# Refining a minibinder against a UspA-like protein

The starting design was a 79-residue minibinder that laid one of its β-strands alongside a strand of its target, a universal stress protein (UspA-like) from Halococcus. All structures and effects on binding described here were computed, and none has been tested by experiment.

Target sequence: MYDHVLLPTDGSEAAMDAENEAFEITTTNDATLHVLFVVDETAGPLNVRGGDERFEEAESEGEETVSEIVDRATEAGVEDVTDVVRRGVPHEEILDYADEYCDLVVMGTRGRSGLDRQLLGSVTEKVVRRSNPSVLTVRVGSEGT

Starting binder: MFNVKFFEDDDKKFLLMESEDGKYLIRANIDNYPEALKELSGFEGIAKVSFDKDEDGRAVVVITGDDFPSDLKIPLLNR

Computed backbone of the complex, before any changes:
């Protein structure tokens, strides 16, 4: 089996449609699914007192998020799943992981604050532009919402 | 229907496929798919793109349009 599928997530509900596409591609190809949460080291409270505690909270939330996604992947029939939490600049961590370990990146078209139908989130746009593996982006907002 | 555009970046050849309804955007490296390169080099236009499986059960995108003599299949996963 040659195939490794990366599913980066920021914990937003926008990513759930990307999950379903990733699960189906993974099972169809008997691939390994990599679920990656990146704690954004450039965001928020790095320059305030208590910054380390905020990172630990974000890492804990990331671990819960990837664990929930792993549970859903297992229910969807994914046999091989790896969950990963990293700290760094999100698009850099995603690109590095994908380049080293993966053959396809599946992402949502919008991140945590995306409201516009046509705009990619800044992380998604940077990954799409620079990824060596192919990138499939999936937009949230299909029927169930 | 997708807006389909061929481009080169760092000596690699890519296909960008953006659905008109905004639901999908696919950027695929096509360096290793000579049939796709033959038909898609320099292409910019609208085509039908659908998700399917090839004969080995692998996930592909299928590009169909009047500009192509036959359907073009591009794997989603690199091989």
């Amino acid at each position: 089996m040659y195939d490794h599928v990366l599913l980066p997530t920021d914990g937003s509900e926008a990513a759930m449609d990307a999950e379903n596409e990733a699960f189906e591609i993974t099972t169809t190809n008997d691939a390994t699914l990599h679920v990656l949460f990146v704690v954004d080291e450039t965001a928020g409270p790095l320059n305030v007192r208590g910054g380390d505690e905020r990172f630990e909270e974000a890492e804990s939330e990331g671990e819960e998020t990837v664990s929930e996604i792993v549970d859903r992947a297992t229910e969807a029939g994914v046999e091989d799943v790896t969950d990963v939490v990293r700290r760094g600049v999100p698009h850099e961590e995603i690109l590095d992981y994908a380049d080293e370990y993966c053959d396809l990146v599946v992402m949502g078209t919008r991140g945590r604050s995306g409201l516009d139908r046509q705009l990619l989130g800044s992380v998604t746009e940077k990954v799409v532009r620079r990824s060596n593996p192919s990138v499939l982006t999936v937009r949230v907002g299909s029927e169930g919402t | 229907m997708f807006n389909v555009k061929f481009f080169e970046d760092d000596d690699k050849k890519f296909l960008l496929m953006e659905s008109e309804d905004g639901k999908y955007l696919i950027r695929a490296n096509i360096d290793n798919y000579p049939e796709a390169l033959k038909e898609l080099s320099g292409f910019e236009g609208i085509a039908k793109v659908s998700f399917d499986k090839d004969e080995d059960g692998r996930a592909v995108v299928v590009i169909t349009g009047d500009d192509f003599p036959s359907d073009l299949k591009i794997p989603l996963l690199n091989r």

The backbones of binder Lys23, Leu25 and Lys23's strand-borne neighbor Arg27 hydrogen-bonded to those of target Arg139, Thr137 and Val135, respectively. Between them, binder Tyr24 and Ile26 rested against target Val138 and Leu136. In the binder's C-terminal tail, Leu76 and Leu77 both met target Leu104, while binder Lys53 and Ala59 touched a target helix at Thr28 and Asn29.

Each step below modified the best design so far, called the parent, and was judged against it.

## The paired strand and its surroundings

For Leu25→Arg, the model expected binding to fall. Leucine had sat in the binder's third strand, bonded through its backbone to target Thr137. The variant could not be placed reliably, so the cause was unclear, although a long, charged side chain may have suited this site poorly.

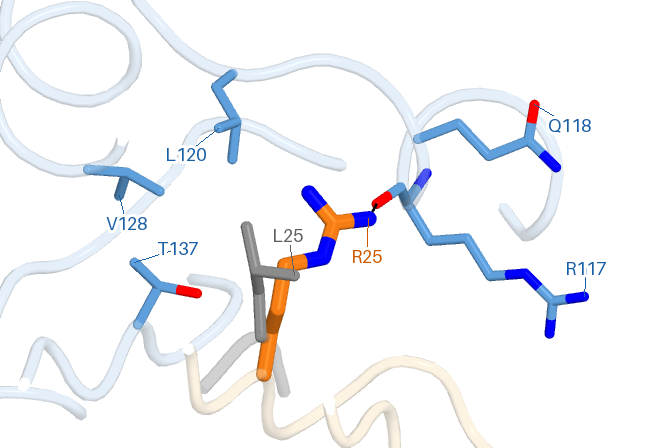
Leu25→Arg, with the old side chain in gray, the new one in orange, and target Arg117, Gln118, Leu120, Val128 and Thr137 in blue. The close-ups each come from a single predicted structure, whose polar contacts are dashed; the discussion ignores those that don't recur across predictions.

Swapping in Ala59→Met was predicted to leave an about equally good binder. In the fifth strand, alanine's backbone hydrogen bond to target Asn29 gave way to methionine packing against target Asp3, Ile25 and Asn29. The trade may have been roughly even, and the parent stayed.

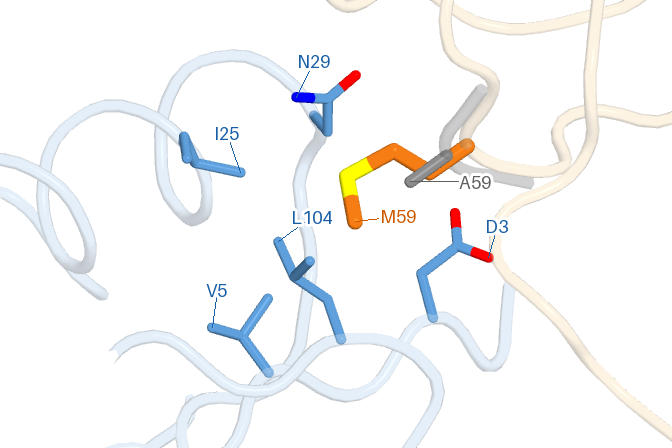
Ala59→Met near target Asp3, Ile25 and Asn29, with the old binder overlaid on the new pose.

Modeling suggested that, upon Leu76→Val, the binder lost much of its affinity. The tail leucine had leaned on target Leu104, and no dependable binding arrangement emerged with valine. Though also hydrophobic, valine is shorter and branches nearer the backbone, so it may have failed to reach.

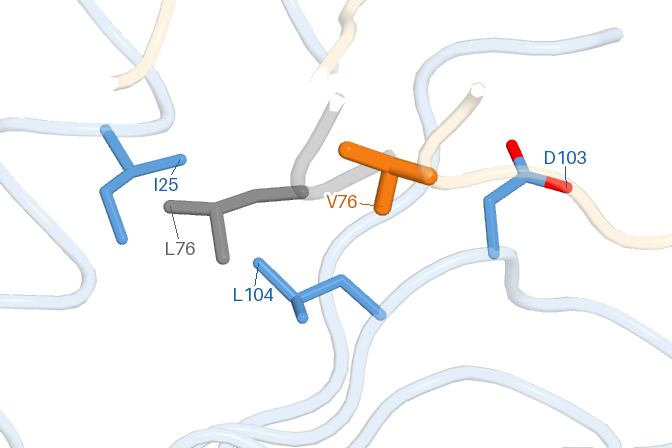
Leu76→Val beside target Ile25, Asp103 and Leu104.

For Arg27→Lys, the model expected binding to rise. Arginine had hydrogen-bonded to the backbone of target Val128 and Arg129, near the end of a helix. Lysine kept those bonds and the strand pairing, and also reached the backbone of target Ser131. Its compact ammonium group plausibly fitted the clustered carbonyl oxygens better than arginine's broad, flat tip. Elsewhere, binder Leu76 gained contact with target Ile25, and binder Asn78 paired with the backbone of target Ser134. This variant became the parent.

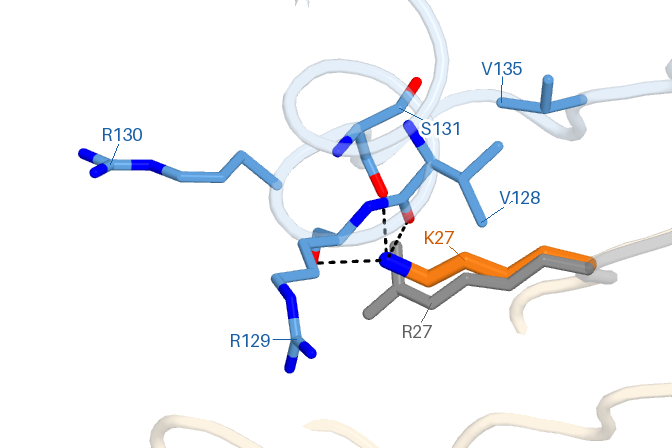
Arg27→Lys with target Val128, Arg129, Arg130, Ser131 and Val135.

## The fifth strand and the facing helix

Introducing Asn3→Arg + Ala59→Met gave a weaker predicted binder. Binder position 3 had no lasting target contact before or after. Methionine kept the backbone bond to target Asn29 and added packing on target Ile25 and Asn29, but other contacts disappeared, including that of binder Leu76 with target Ile25.

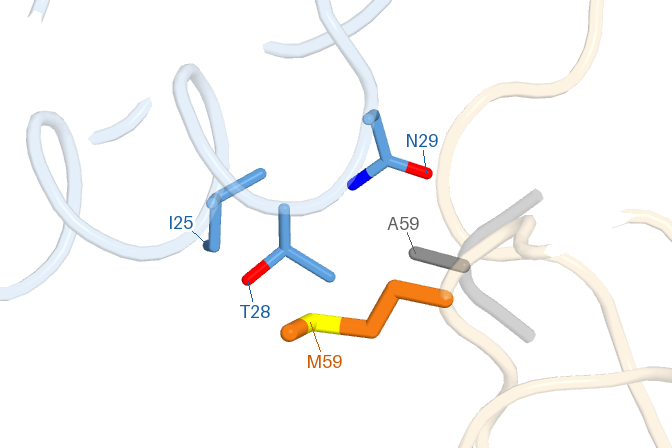
Ala59→Met with target Ile25, Thr28 and Asn29.

Modeling suggested that, upon Ala59→Met alone, the Lys27 parent lost affinity. Methionine settled against target Ile25 and Thr28, while binder Leu76 and Lys53 lost their respective holds on those same residues. It seemed to displace its neighbors, and a substitution that had been neutral in the starting design now carried a cost.

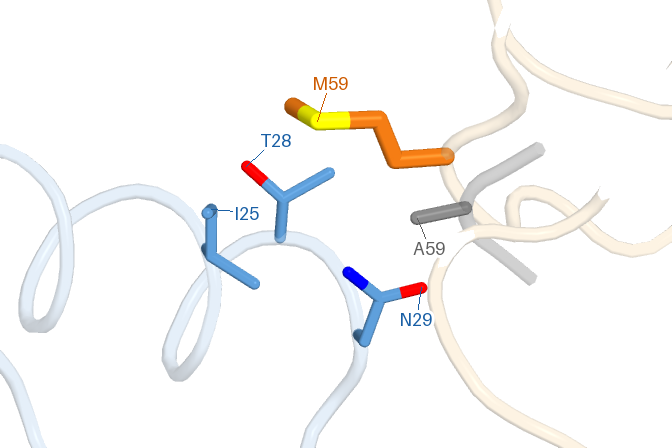
Ala59→Met facing target Ile25, Thr28 and Asn29.

For Ala59→Ile, binding was expected to fall. Isoleucine pressed against target Ile25 and Asn29 but lacked alanine's backbone hydrogen bond, and binder Lys27 lost its bond to target Ser131. Despite new contacts from binder Tyr24 and Lys53, extra bulk here apparently unsettled the wider fit.

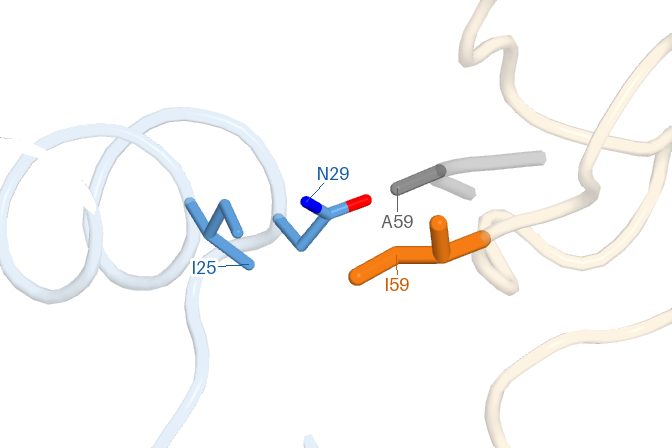
Ala59→Ile beside target Ile25 and Asn29.

Swapping in Ala59→Met + Val61→Ile was predicted to make a stronger binder. Methionine now lay across target Ile25, Thr28 and Asn29 and kept the backbone bond. Binder Lys53 and Leu76 retained their contacts, although binder Leu25 let go of target Leu120. Position 61 had no steady target contact as either residue, yet Ile61 was all that distinguished this variant from Met59 alone. It may have helped seat the methionine from within the binder, though it was never tried separately. Both substitutions were carried forward.

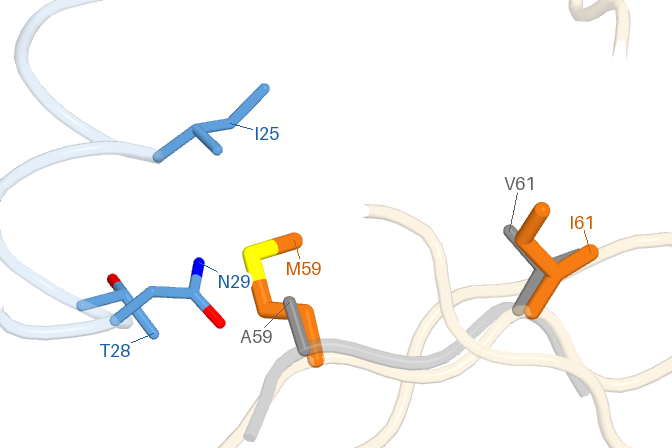
Ala59→Met + Val61→Ile with target Ile25, Thr28 and Asn29.

## Around target Ser134 and Asp3

Modeling suggested that, upon Ala28→Leu, the binder lost affinity. Alanine, in the third strand, had only grazed target Ser134, and leucine did no more. Other contacts were reshuffled: some formed, but hydrogen bonds from binder Lys12 to target Asn132 and from binder Leu76 to target Ser134 vanished. The larger residue may have nudged its surroundings out of place.

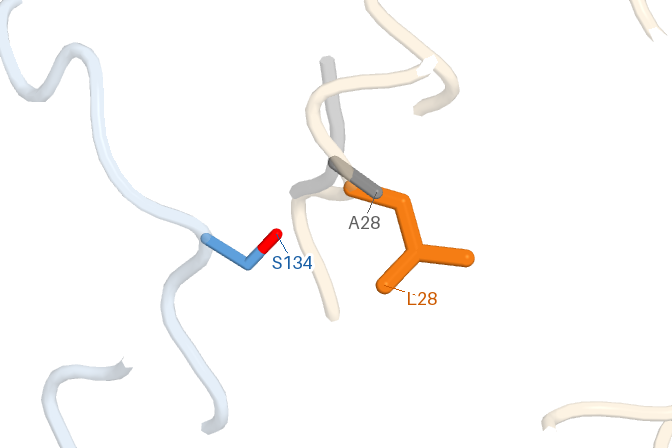
Ala28→Leu next to target Ser134.

For Ala28→Ser + Arg58→Asn, the model expected binding to fall sharply. Serine gained a hydrogen bond to target Ser134, but the binder's tail lost backbone bonds to that residue and to target Asp103. In the parent, Arg58 had formed a salt bridge with target Asp3 and bonded to the backbone of target Met1, whereas the shorter, neutral asparagine scarcely reached either. Either substitution, or both, could have caused the drop.

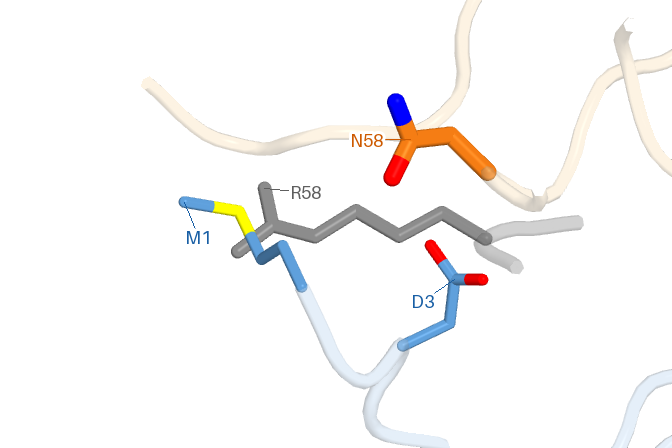
Arg58→Asn near target Met1 and Asp3, with the old binder overlaid on the new pose.

## The binder's tail

Introducing Leu76→Phe + Leu77→Tyr left a much weaker predicted binder. Phenylalanine still met target Ile25 and Leu104 and added Leu136, but lost the backbone bond to target Ser134. Tyrosine abandoned leucine's place among target Asp3, Asn29, Asp103 and Leu104 and touched target Tyr2 instead. Binder Asn78 also lost its backbone bonds, suggesting that the tail could not accommodate this pair of rings.

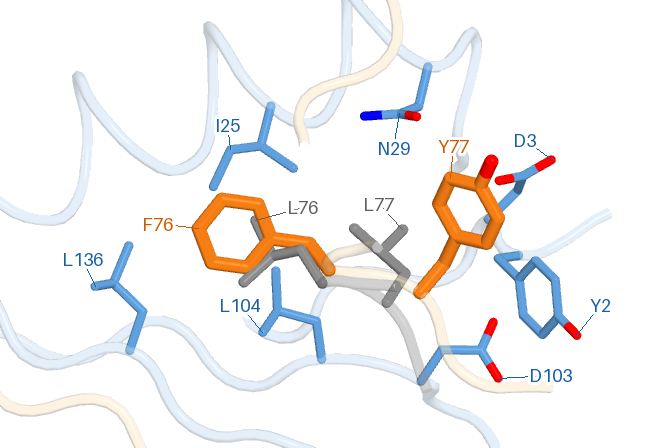
Leu76→Phe + Leu77→Tyr amid target Tyr2, Asp3, Ile25, Asn29, Asp103, Leu104 and Leu136.

Modeling suggested that Asn78→Arg cost the binder a great deal of affinity. Asparagine's backbone had bonded to target Asp103 and Ser134, while arginine merely rested against Asp103. Binder Leu76 and Arg79 lost hydrogen bonds too. A positive charge beside an aspartate can look attractive, but the tail's backbone shape probably mattered more.

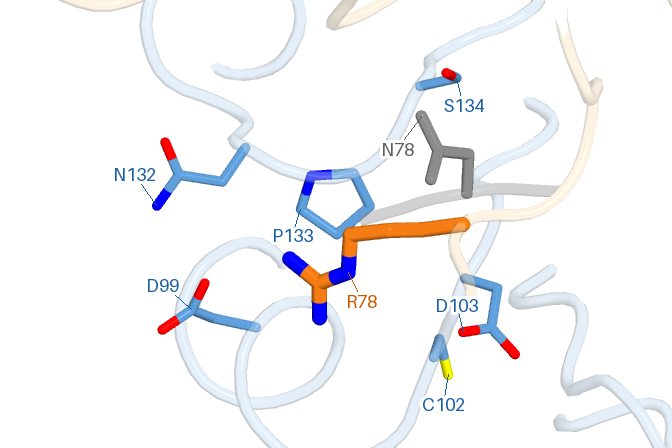
Asn78→Arg with target Asp99, Cys102, Asp103, Asn132, Pro133 and Ser134.

For Arg79→Glu, binding was expected to fall steeply. The terminal arginine had formed a salt bridge with target Asp103 and bonded to the backbone of target Asp99, Glu100 and Cys102. Glutamate lost these interactions, touched target Met1 and brought a negative charge close to Asp103. Repulsion likely helped loosen the tail.

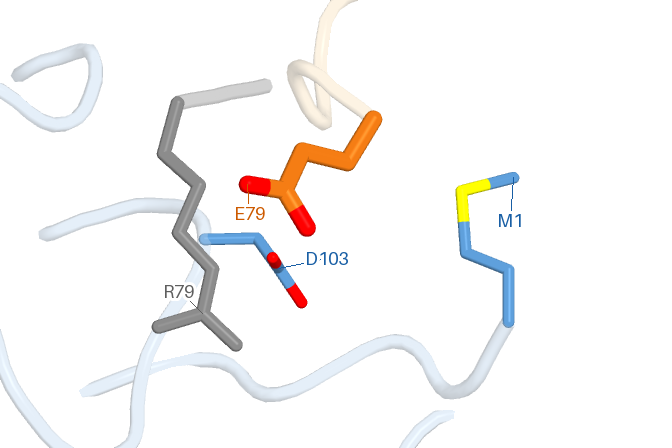
Arg79→Glu near target Met1 and Asp103, with the old binder overlaid on the new pose.

## The interface rim and the scaffold behind it

Swapping in Asp21→Met + Arg58→Asn was predicted to leave a far weaker binder. The binder's loop at position 21 exchanged a backbone bond to target Arg139 for one to Gly141, and the salt bridge to target Asp3 again disappeared. The whole binder shifted, and its Lys27 lost bonds to target Val128 and Arg129. Suspicion fell on Asn58, shared with the earlier pair, but it was never tested alone.

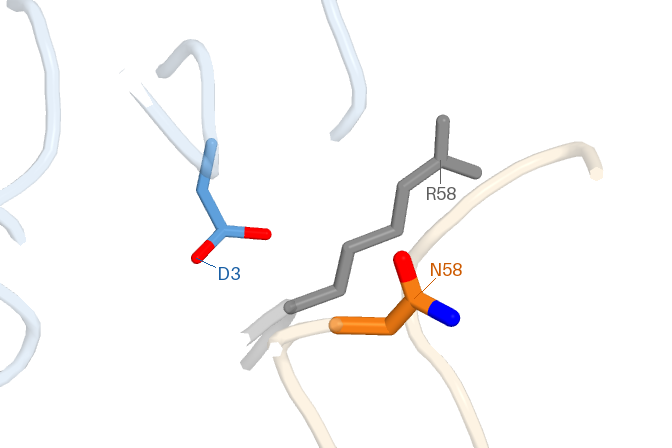
Arg58→Asn beside target Asp3, with the old binder overlaid on the new pose.

Modeling suggested that, upon Phe2→Trp, the binder gained affinity. Neither ring, in the first strand, made lasting contact with the target. Elsewhere, binder Glu18 gained a salt bridge with target Arg117, and binder Tyr24 came to rest against target Glu21. The contacts did not reveal how tryptophan brought this about. The variant became the parent.

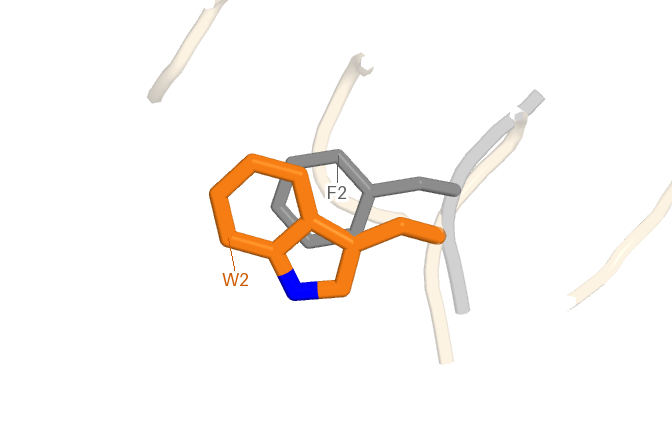
Phe2→Trp, with no target residue near enough to be drawn.

For Ile26→Val + Arg79→Gln, the model expected binding to hold about level. Valine only brushed target Val135 and Leu136, where isoleucine had packed against Leu136. Glutamine gave up the salt bridge with target Asp103 but bonded to the backbone of target Ala98, Asp99 and Cys102. Unlike glutamate, its side chain can donate hydrogen bonds and has no repelling charge, which may explain the tolerance. The parent was kept.

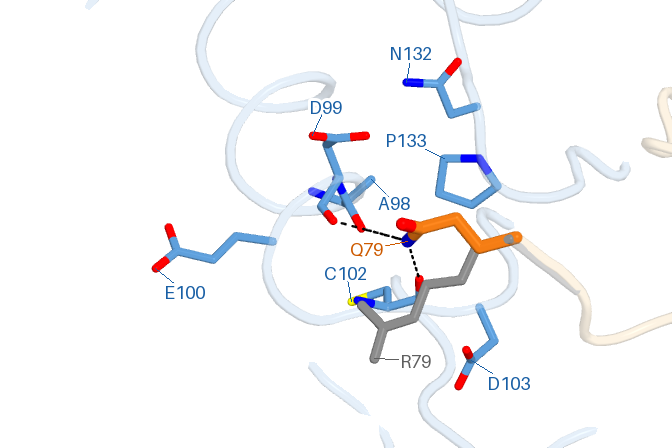
Arg79→Gln with target Ala98, Asp99, Glu100, Cys102, Asp103, Asn132 and Pro133.

Introducing Arg58→Lys left an about equally good predicted binder. Lysine preserved the salt bridge with target Asp3, and it also touched target Asn29 and bonded to its backbone. Either positive side chain appeared to serve, and the substitution was not carried forward.

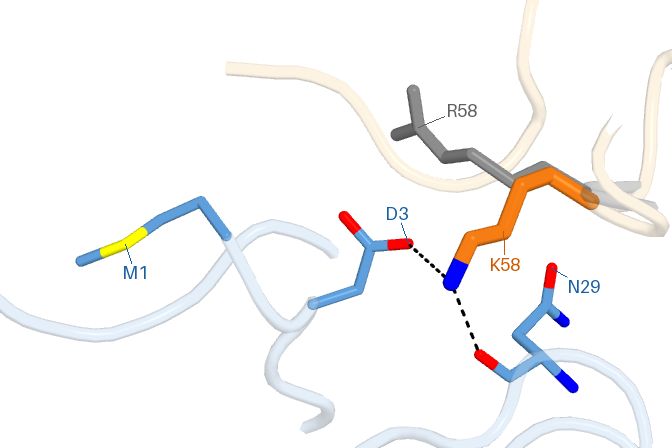
Arg58→Lys with target Met1, Asp3 and Asn29.

## The interface as a whole

The best design carried Phe2→Trp + Arg27→Lys + Ala59→Met + Val61→Ile. It was predicted to bind far better than the starting design, with a confidently modeled interface.

Final binder: MWNVKFFEDDDKKFLLMESEDGKYLIKANIDNYPEALKELSGFEGIAKVSFDKDEDGRMVIVITGDDFPSDLKIPLLNR

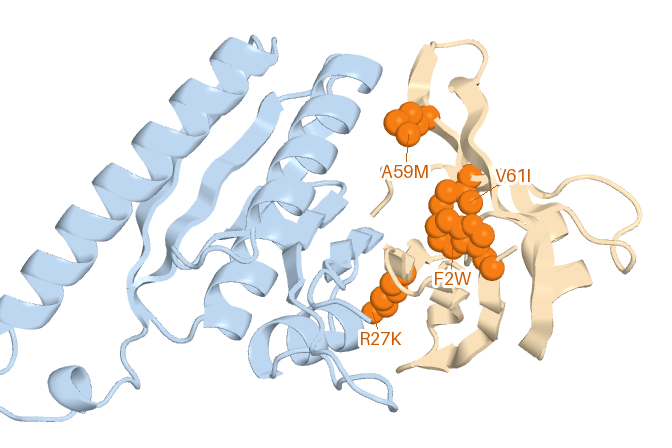
The final complex, with the target in pale blue, the binder in pale orange and the side chains that differ from the start as orange spheres.

The predictions favored a binder anchored by backbone pairing along target Val135 to Arg139 and by a closely fitted tail. On the binder's paired strand, they preferred leucine to arginine at 25, lysine at 27 for the target's backbone carbonyls, and a small alanine at 28. Facing the target helix, binder Met59 helped only alongside Ile61, while Trp2 seemed to help indirectly.

In the binder's tail, they favored leucines at 76 and 77 and asparagine at 78, and disfavored valine at 76, paired aromatic rings, or arginine at 78. Target Asp3 appeared best served by arginine or lysine at binder position 58. Near target Asp103, the predictions favored a hydrogen-bond donor such as arginine or glutamine at binder position 79, with negative charge to be avoided.